Client: The target is a helix-turn-helix transcriptional regulator from Burkholderiaceae: MSGTSKLDARLSSSCAQYTPVASHIVPEATAINGKHLIDPVLRLPEVLEIVRVGRTTLLKMVKDGTFPQPLHLTARIRVWRLSAVQKFLVSAEGE

The starting design is a 91-residue minibinder: SLDEAAEELERLADEGKLTVGDFAERFAAAAPEEPGLSDRETLDRFGEILDRVIRKLEEKGLEEHAAAFKRLRDLHPDMMREVAEEDRRSQ

This is the structural model for those sequences.
């Protein structure tokens, strides 16, 4: 009964896809992967994971104009373009 | 109008330059121009136009592009459920 010694498998994969310095907007946008040319849309939970902030903080940033405005597919359905979220992240780093 | 937006979206798909984000943006811009549509009716139109775009991309052999739009289509049932739940709350 030694269940406490099985913690070592917790780090099986961690391919963090952080682009280094985001000052190279054009090269990094090209180098990340061609799937950005497809530019999918994200719902709020996915956006929160990428930006790594809380729901209230993100919505405040939208209201303040600091974060890109959502696209409303209906009055109640909000989505964001992945490219808009990524541009925000690049701008926050490169300032 | 949504009819005009649908034609434009199909044209852009035919040119091979339509992203999912472009689709969503143009739809979102056109949907408020339709008077009298409920959220459910709006989502019905969304699904219809999305299917037309997917067919166009498949006809052009743009399979990677079509797959991206199919992933958006897979969200359509969840969106319909969300609107139905919100309607129940709003009564």
């Amino acid at each position: 009964m030694s269940g406490t010694s099985k913690l070592d498998a917790r780090l099986s994969s961690s391919c963090a896809q952080y682009t280094p310095v985001a000052s190279h907007i054009v090269p990094e946008a090209t180098a990340i992967n061609g799937k950005h040319l497809i530019d999918p849309v994200l719902r709020l939970p996915e956006v929160l994971e990428i930006v790594r902030v809380g729901r209230t903080t993100l919505l405040k940033m939208v209201k303040d104009g600091t974060f890109p405005q959502p696209l409303h597919l209906t009055a109640r359905i909000r989505v964001w373009r992945l490219s808009a979220v990524q541009k925000f992240l690049v701008s926050a780093e490169g300032e | 109008s949504l009819d005009e937006a649908a034609e434009e979206l199909e044209r852009l798909a035919d040119e091979g330059k339509l992203t999912v984000g472009d689709f969503a943006e143009r739809f979102a811009a056109a949907a408020p121009e339709e008077p009298g549509l409920s959220d459910r009716e709006t989502l019905d139109r969304f699904g219809e136009i999305l299917d037309r775009v997917i067919r166009k991309l498949e006809e052009k052999g743009l399979e990677e592009h079509a797959a991206a739009f199919k992933r958006l289509r897979d969200l359509h049932p969840d969106m319909m459920r969300e609107v139905a739940e919100e309607d129940r709350r709003s009564q």

Where does it sit?

Consultant: Against the target's loop residues L37 to V41 and its strand-and-loop stretch from L71 to R81, where hydrophobic side chains lie among the arginines R43, R76 and R81. All structures and binding changes here are computed, and none is confirmed by measurement.

Client: The first trial is T19S+K70R+L75M. Binder T19 touches target I38 and D39, L75 meets target R43, and K70 has no stable contact.

Consultant: It scores above the start and becomes the baseline. S19 rests on target L37, M75 still meets R43, and R70 stays uninvolved. These contacts don't clearly explain the gain.

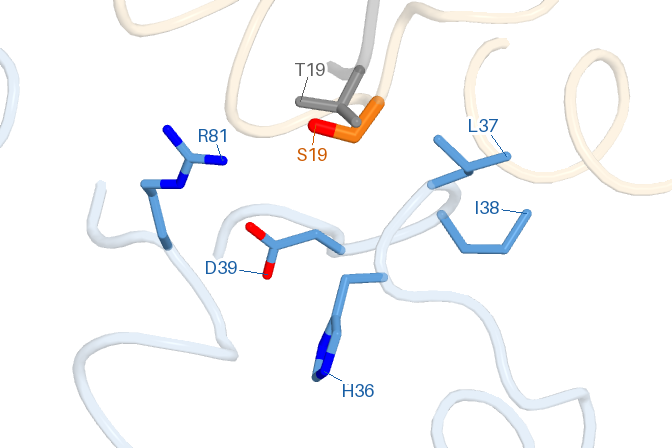
T19S, with the old side chain gray, the new one orange, and target residues including L37, I38 and D39 blue. Here and below, any dashes link polar atoms that lie close in one sampled model; the text counts only contacts that most of the models share.

Client: What about F27H+A28T+D78Y? Binder F27 leans on target L73, A28 grazes target L71 and H72, and D78 skims target R43.

Consultant: A large predicted loss. T28 engages L71 and H72, but H27 and Y78 lack steady partners, and binder E82 loses its salt bridge to R43. Removing hydrophobic cover from L73 may contribute.

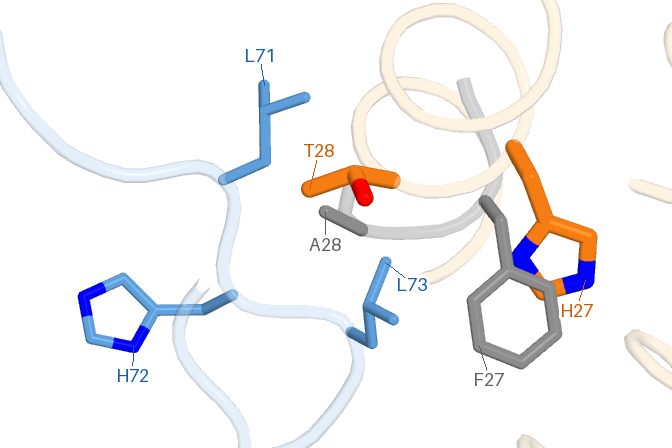
A28T and F27H beside target L71, H72 and L73.

Client: And G21D+L43S+V83W? Binder G21 makes a backbone hydrogen bond with target D39, while L43 and V83 touch target T74 and I77 respectively.

Consultant: It ranks far lower, and the binder cannot be placed reliably. An aspartate beside target D39 could bring crowding and repulsion, though no edit is isolated.

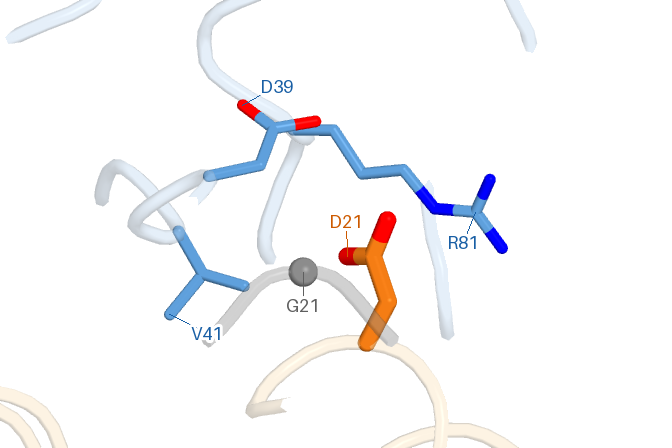
G21D near target D39, V41 and R81.

Client: How does A24Y+T42N+H65L fare? Binder A24 lightly touches target V41, L71, L73 and V79. T42 meets target T74, and H65 target L37 and I38.

Consultant: It scores below the baseline. Y24 engages that hydrophobic patch, but N42 leaves T74, L65 keeps only I38, and binder M79 loses target R43 and L73. The ring may displace neighboring contacts.

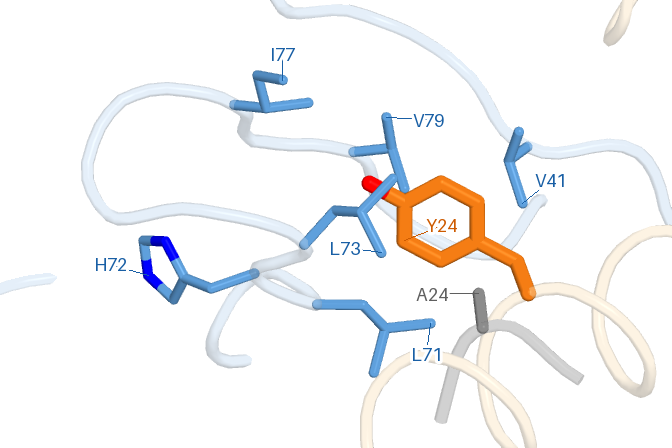
A24Y among target V41, L71, L73 and V79.

Client: What of G16Y+A24K+D87E? Binder G16 grazes target L37, A24 faces that same patch, and D87 forms a salt bridge with target R76.

Consultant: It is computed to be strongly unfavorable, with no dependable bound structure. Burying lysine's charge among hydrophobic residues is one plausible cause.

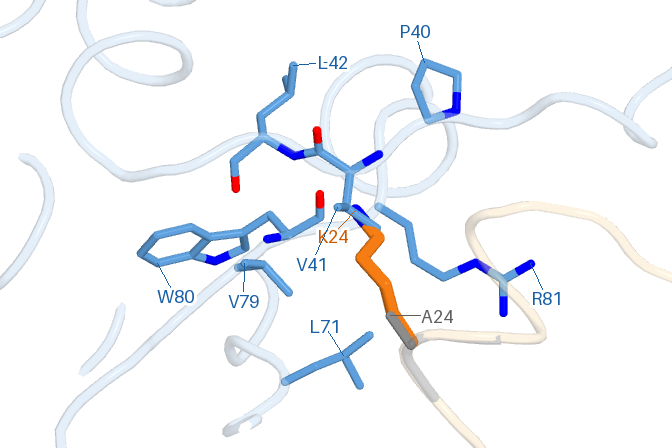
A24K laid onto the earlier design's pose, near target V41, L71 and V79.

Client: And V20L+F27L+D87V? Binder V20 touches target P40 and V41 and hydrogen-bonds to I38, backbone to backbone. F27 and D87 meet target L73 and R76.

Consultant: It is predicted to bind more weakly. L20 keeps the backbone bond but shifts from V41 toward I38. L27 and V87 lose their partners, so missing aromatic cover and charge pairing may both matter.

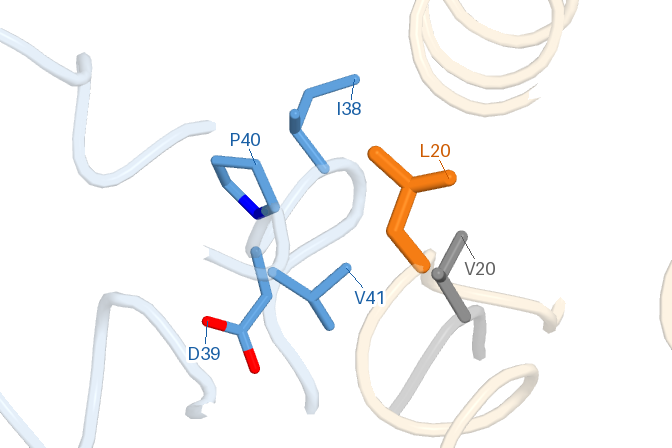
V20L beside target I38, P40 and V41.

Client: What about T42K+D44A+P77R? Only binder T42 has a steady partner, target T74.

Consultant: A predicted gain, and these edits join the baseline. K42 only brushes T74, and A44 and R77 make no lasting contact. Elsewhere, binder D39 gains a hydrogen bond to target R76's backbone, M75 reaches target V41, and V83 reaches target R76, while E82 leaves target I77. The benefit may be indirect, through how the helices settle.

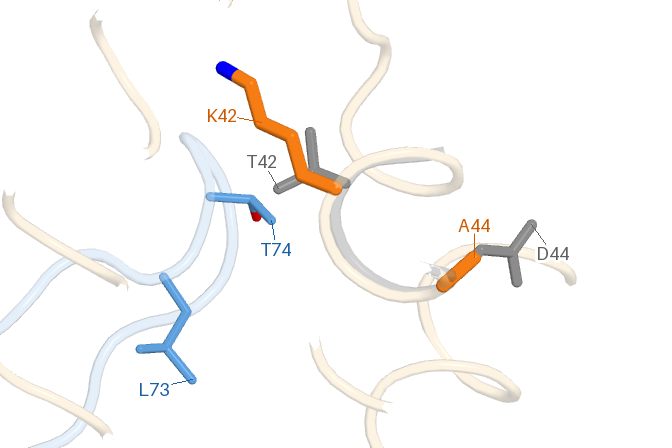
T42K and D44A with target L73 and T74.

Client: How about V20W+M75V+D87L? Binder V20 bonds to target I38's backbone, M75 spans target V41 and R43, and D87 pairs with target R76.

Consultant: It scores far below the baseline. W20 touches I38 and P40 but loses the backbone bond, V75 disengages, and L87 merely skims R76. Tryptophan may be too bulky for the backbones to meet.

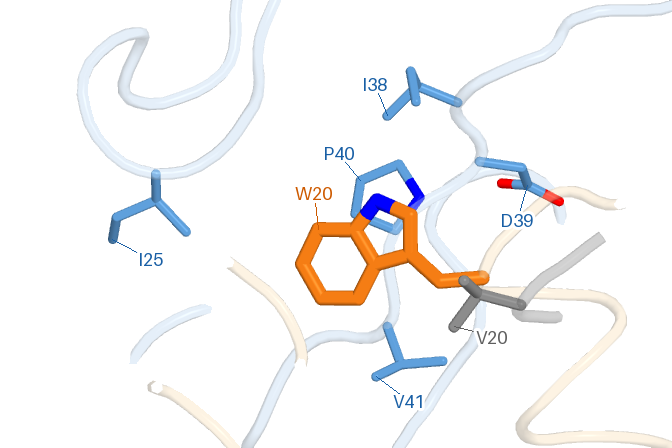
V20W near target I38, P40 and V41.

Client: And H65Y+L72S+E82V? Binder H65 touches target L37, L72 grazes target V41, and E82 pairs with target R43.

Consultant: It ranks much lower. Y65 adds target I38, but S72 and V82 have no steady partners. The lost salt bridge may matter, and serine could weaken the binder's own packing.

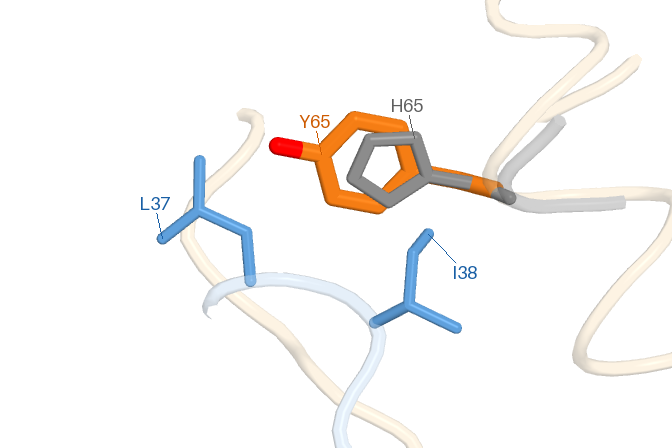
H65Y beside target L37 and I38.

Client: What of D39S+L43M+E64F? Binder D39 hydrogen-bonds to target T74 and the backbone of A75 and R76, and forms a salt bridge with R76. Binder L43 touches target T74 and I77, and E64 skims target I38.

Consultant: The predicted loss is large. M43 and F64 keep similar contacts, whereas S39 only rests against T74. That points to the lost polar network, which a short, neutral serine probably cannot sustain.

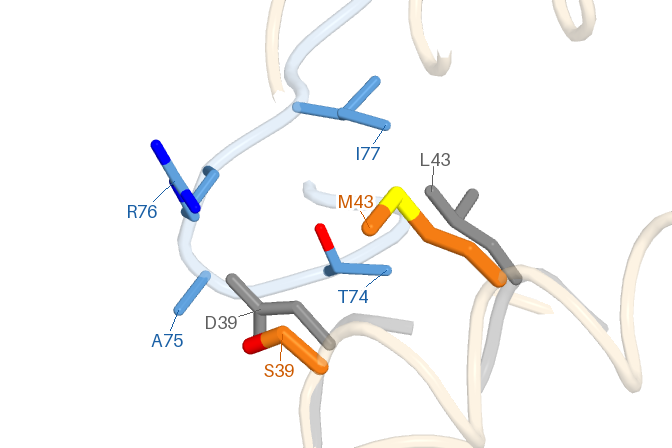
D39S and L43M with target T74, A75, R76 and I77.

Client: And G16Y+D22Q+E86Y? Binder G16 now lacks a steady contact, while D22 and E86 pair with target R81 and R76 respectively.

Consultant: This trial is computed to be unfavorable. Y16 brushes target L37, Q22 grazes R81, and Y86 lies against R76. Neutral contacts seem a poor substitute for the salt bridges.

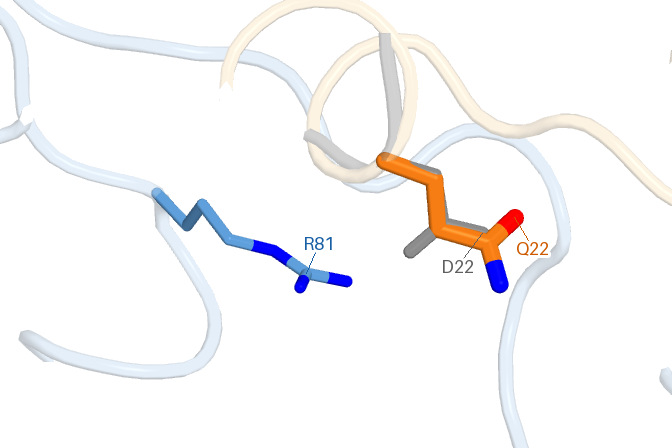
D22Q beside target R81, with the old binder laid onto the new pose.

Client: How does S19E+D39F+L43A do? Binder S19 touches target L37 and I38, D39 holds its polar network, and L43 meets target T74 and I77.

Consultant: It is predicted to bind far more weakly. E19 pairs with target R81 but approaches the negative target D39. F39 keeps contact without the polar bonds, and A43 hardly reaches T74. These costs probably outweigh the new salt bridge.

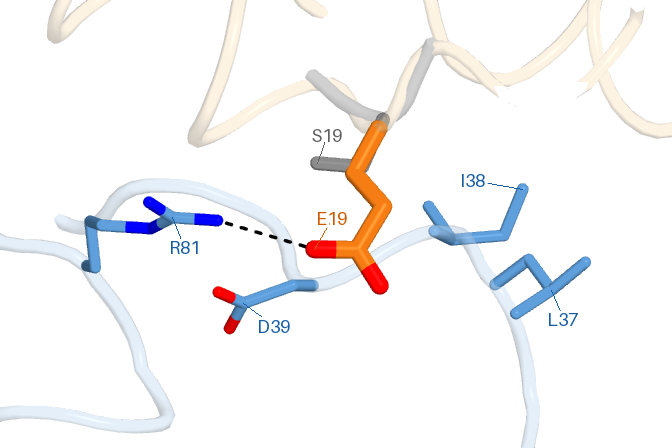
S19E near target L37, I38, D39 and R81, with the old binder laid onto the new pose.

Client: What about A28L+E82F+E86F? Binder A28 touches target L71, and the glutamates pair with target R43 and R76.

Consultant: It ranks far below the baseline. L28 spreads over target L71 to L73, and both rings reach R76, but those salt bridges vanish. Binder F27 also loses target L73, and binder D39 its bond to R76's backbone. Added bulk may disturb the fit.

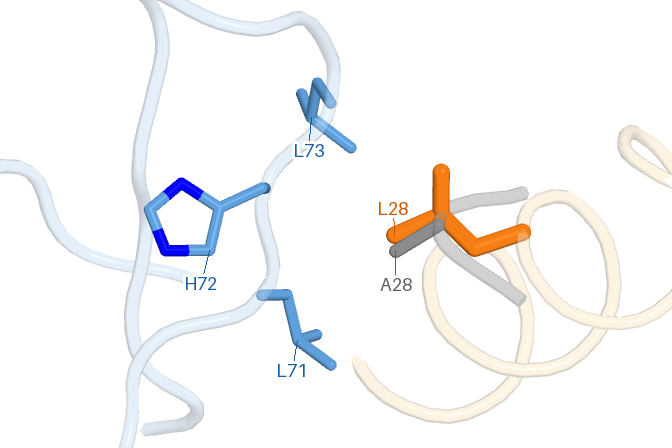
A28L beside target L71, H72 and L73.

Client: And A31L+D39T+H65K? Binder A31 grazes target L73, D39 bonds with target T74 to R76, and H65 touches target L37.

Consultant: A predicted loss. L31 engages L73, but K65 makes only glancing contacts, and T39 touches T74 and R76 without the polar bonds. Again, the missing carboxylate is a likely contributor.

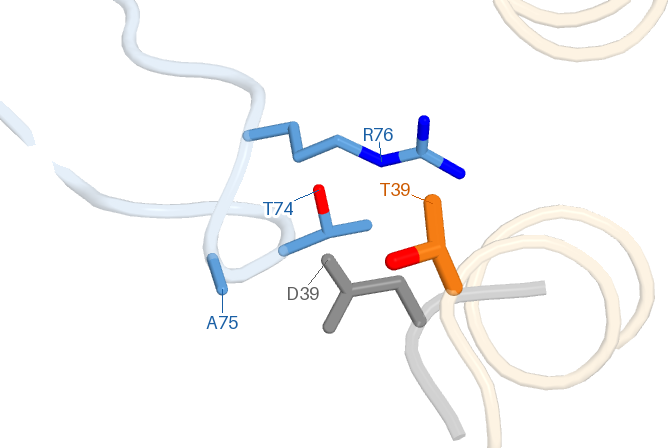
D39T near target T74, A75 and R76.

Client: How about V20I+G21Y+A24M? Binder V20 and G21 bond to the backbone of target I38 and D39, and A24 skims the hydrophobic patch.

Consultant: It scores far below the baseline. I20 touches target V41, Y21 target L71 and R81, and M24 the patch. Yet both backbone bonds disappear, as do the salt bridges from binder D22 and E25 to R81. Larger side chains probably push this helix away.

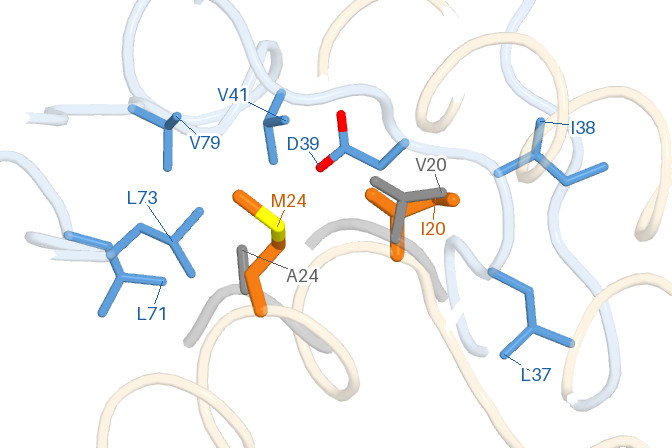
V20I and A24M with target I38, V41, L73 and V79.

Client: And A44E+R55E+M75I? Binder A44 and R55 have no stable target contacts, while M75 spans target V41 and R43.

Consultant: It ranks lower. I75 keeps only R43, perhaps because isoleucine lacks methionine's reach. Neither glutamate finds a target partner, though their charge could matter indirectly.

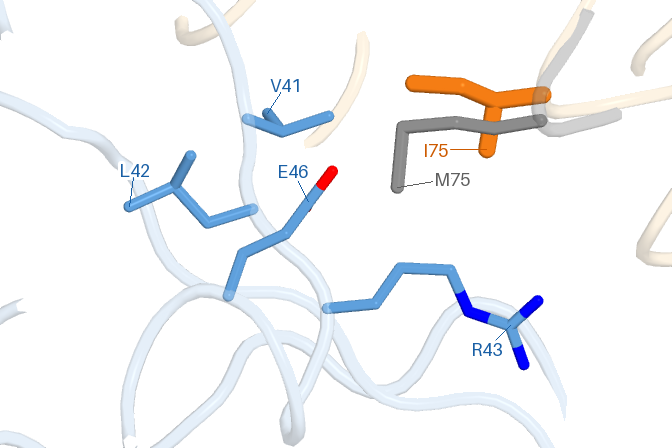
M75I near target V41 and R43.

Client: Which design ranks highest overall?

Consultant: The one carrying T19S+T42K+D44A+K70R+L75M+P77R, which has a confidently modelled interface and is predicted to bind far more tightly than the start: SLDEAAEELERLADEGKLSVGDFAERFAAAAPEEPGLSDREKLARFGEILDRVIRKLEEKGLEEHAAAFRRLRDMHRDMMREVAEEDRRSQ

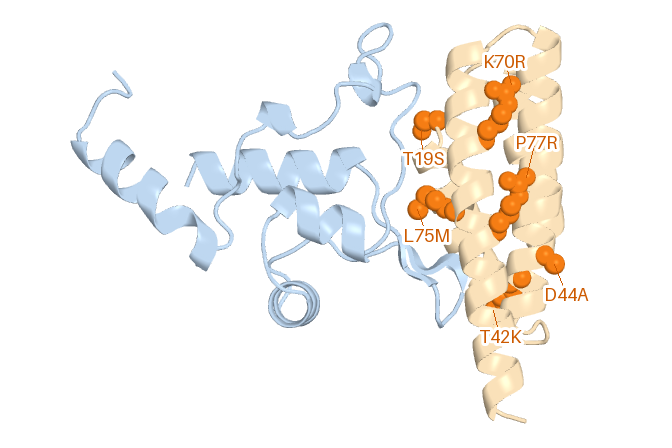
The final complex, with the target pale blue, the binder pale orange, and side chains that differ from the start as orange spheres.

Client: So what does this target want from a binder?

Consultant: Edits come in groups, so individual preferences are inferred. The predictions favor compact binder residues V20 and G21, whose backbones bond to target I38 and D39, and a small A24 nearby. They favor acidic side chains facing the target's arginines: binder D22 and E25 at R81, E82 at R43, and D39, E86 and D87 at R76, with that D39 also supplying hydrogen bonds.

They also favor keeping hydrophobic cover: binder F27, F46 and M79 on target L73, L43 and V83 on target I77, and M75 on target V41. They disfavor bulk at binder positions 20, 21 and 24, and trading salt bridges for hydrophobic contact. Variants that add contacts while breaking existing ones repeatedly rank lower.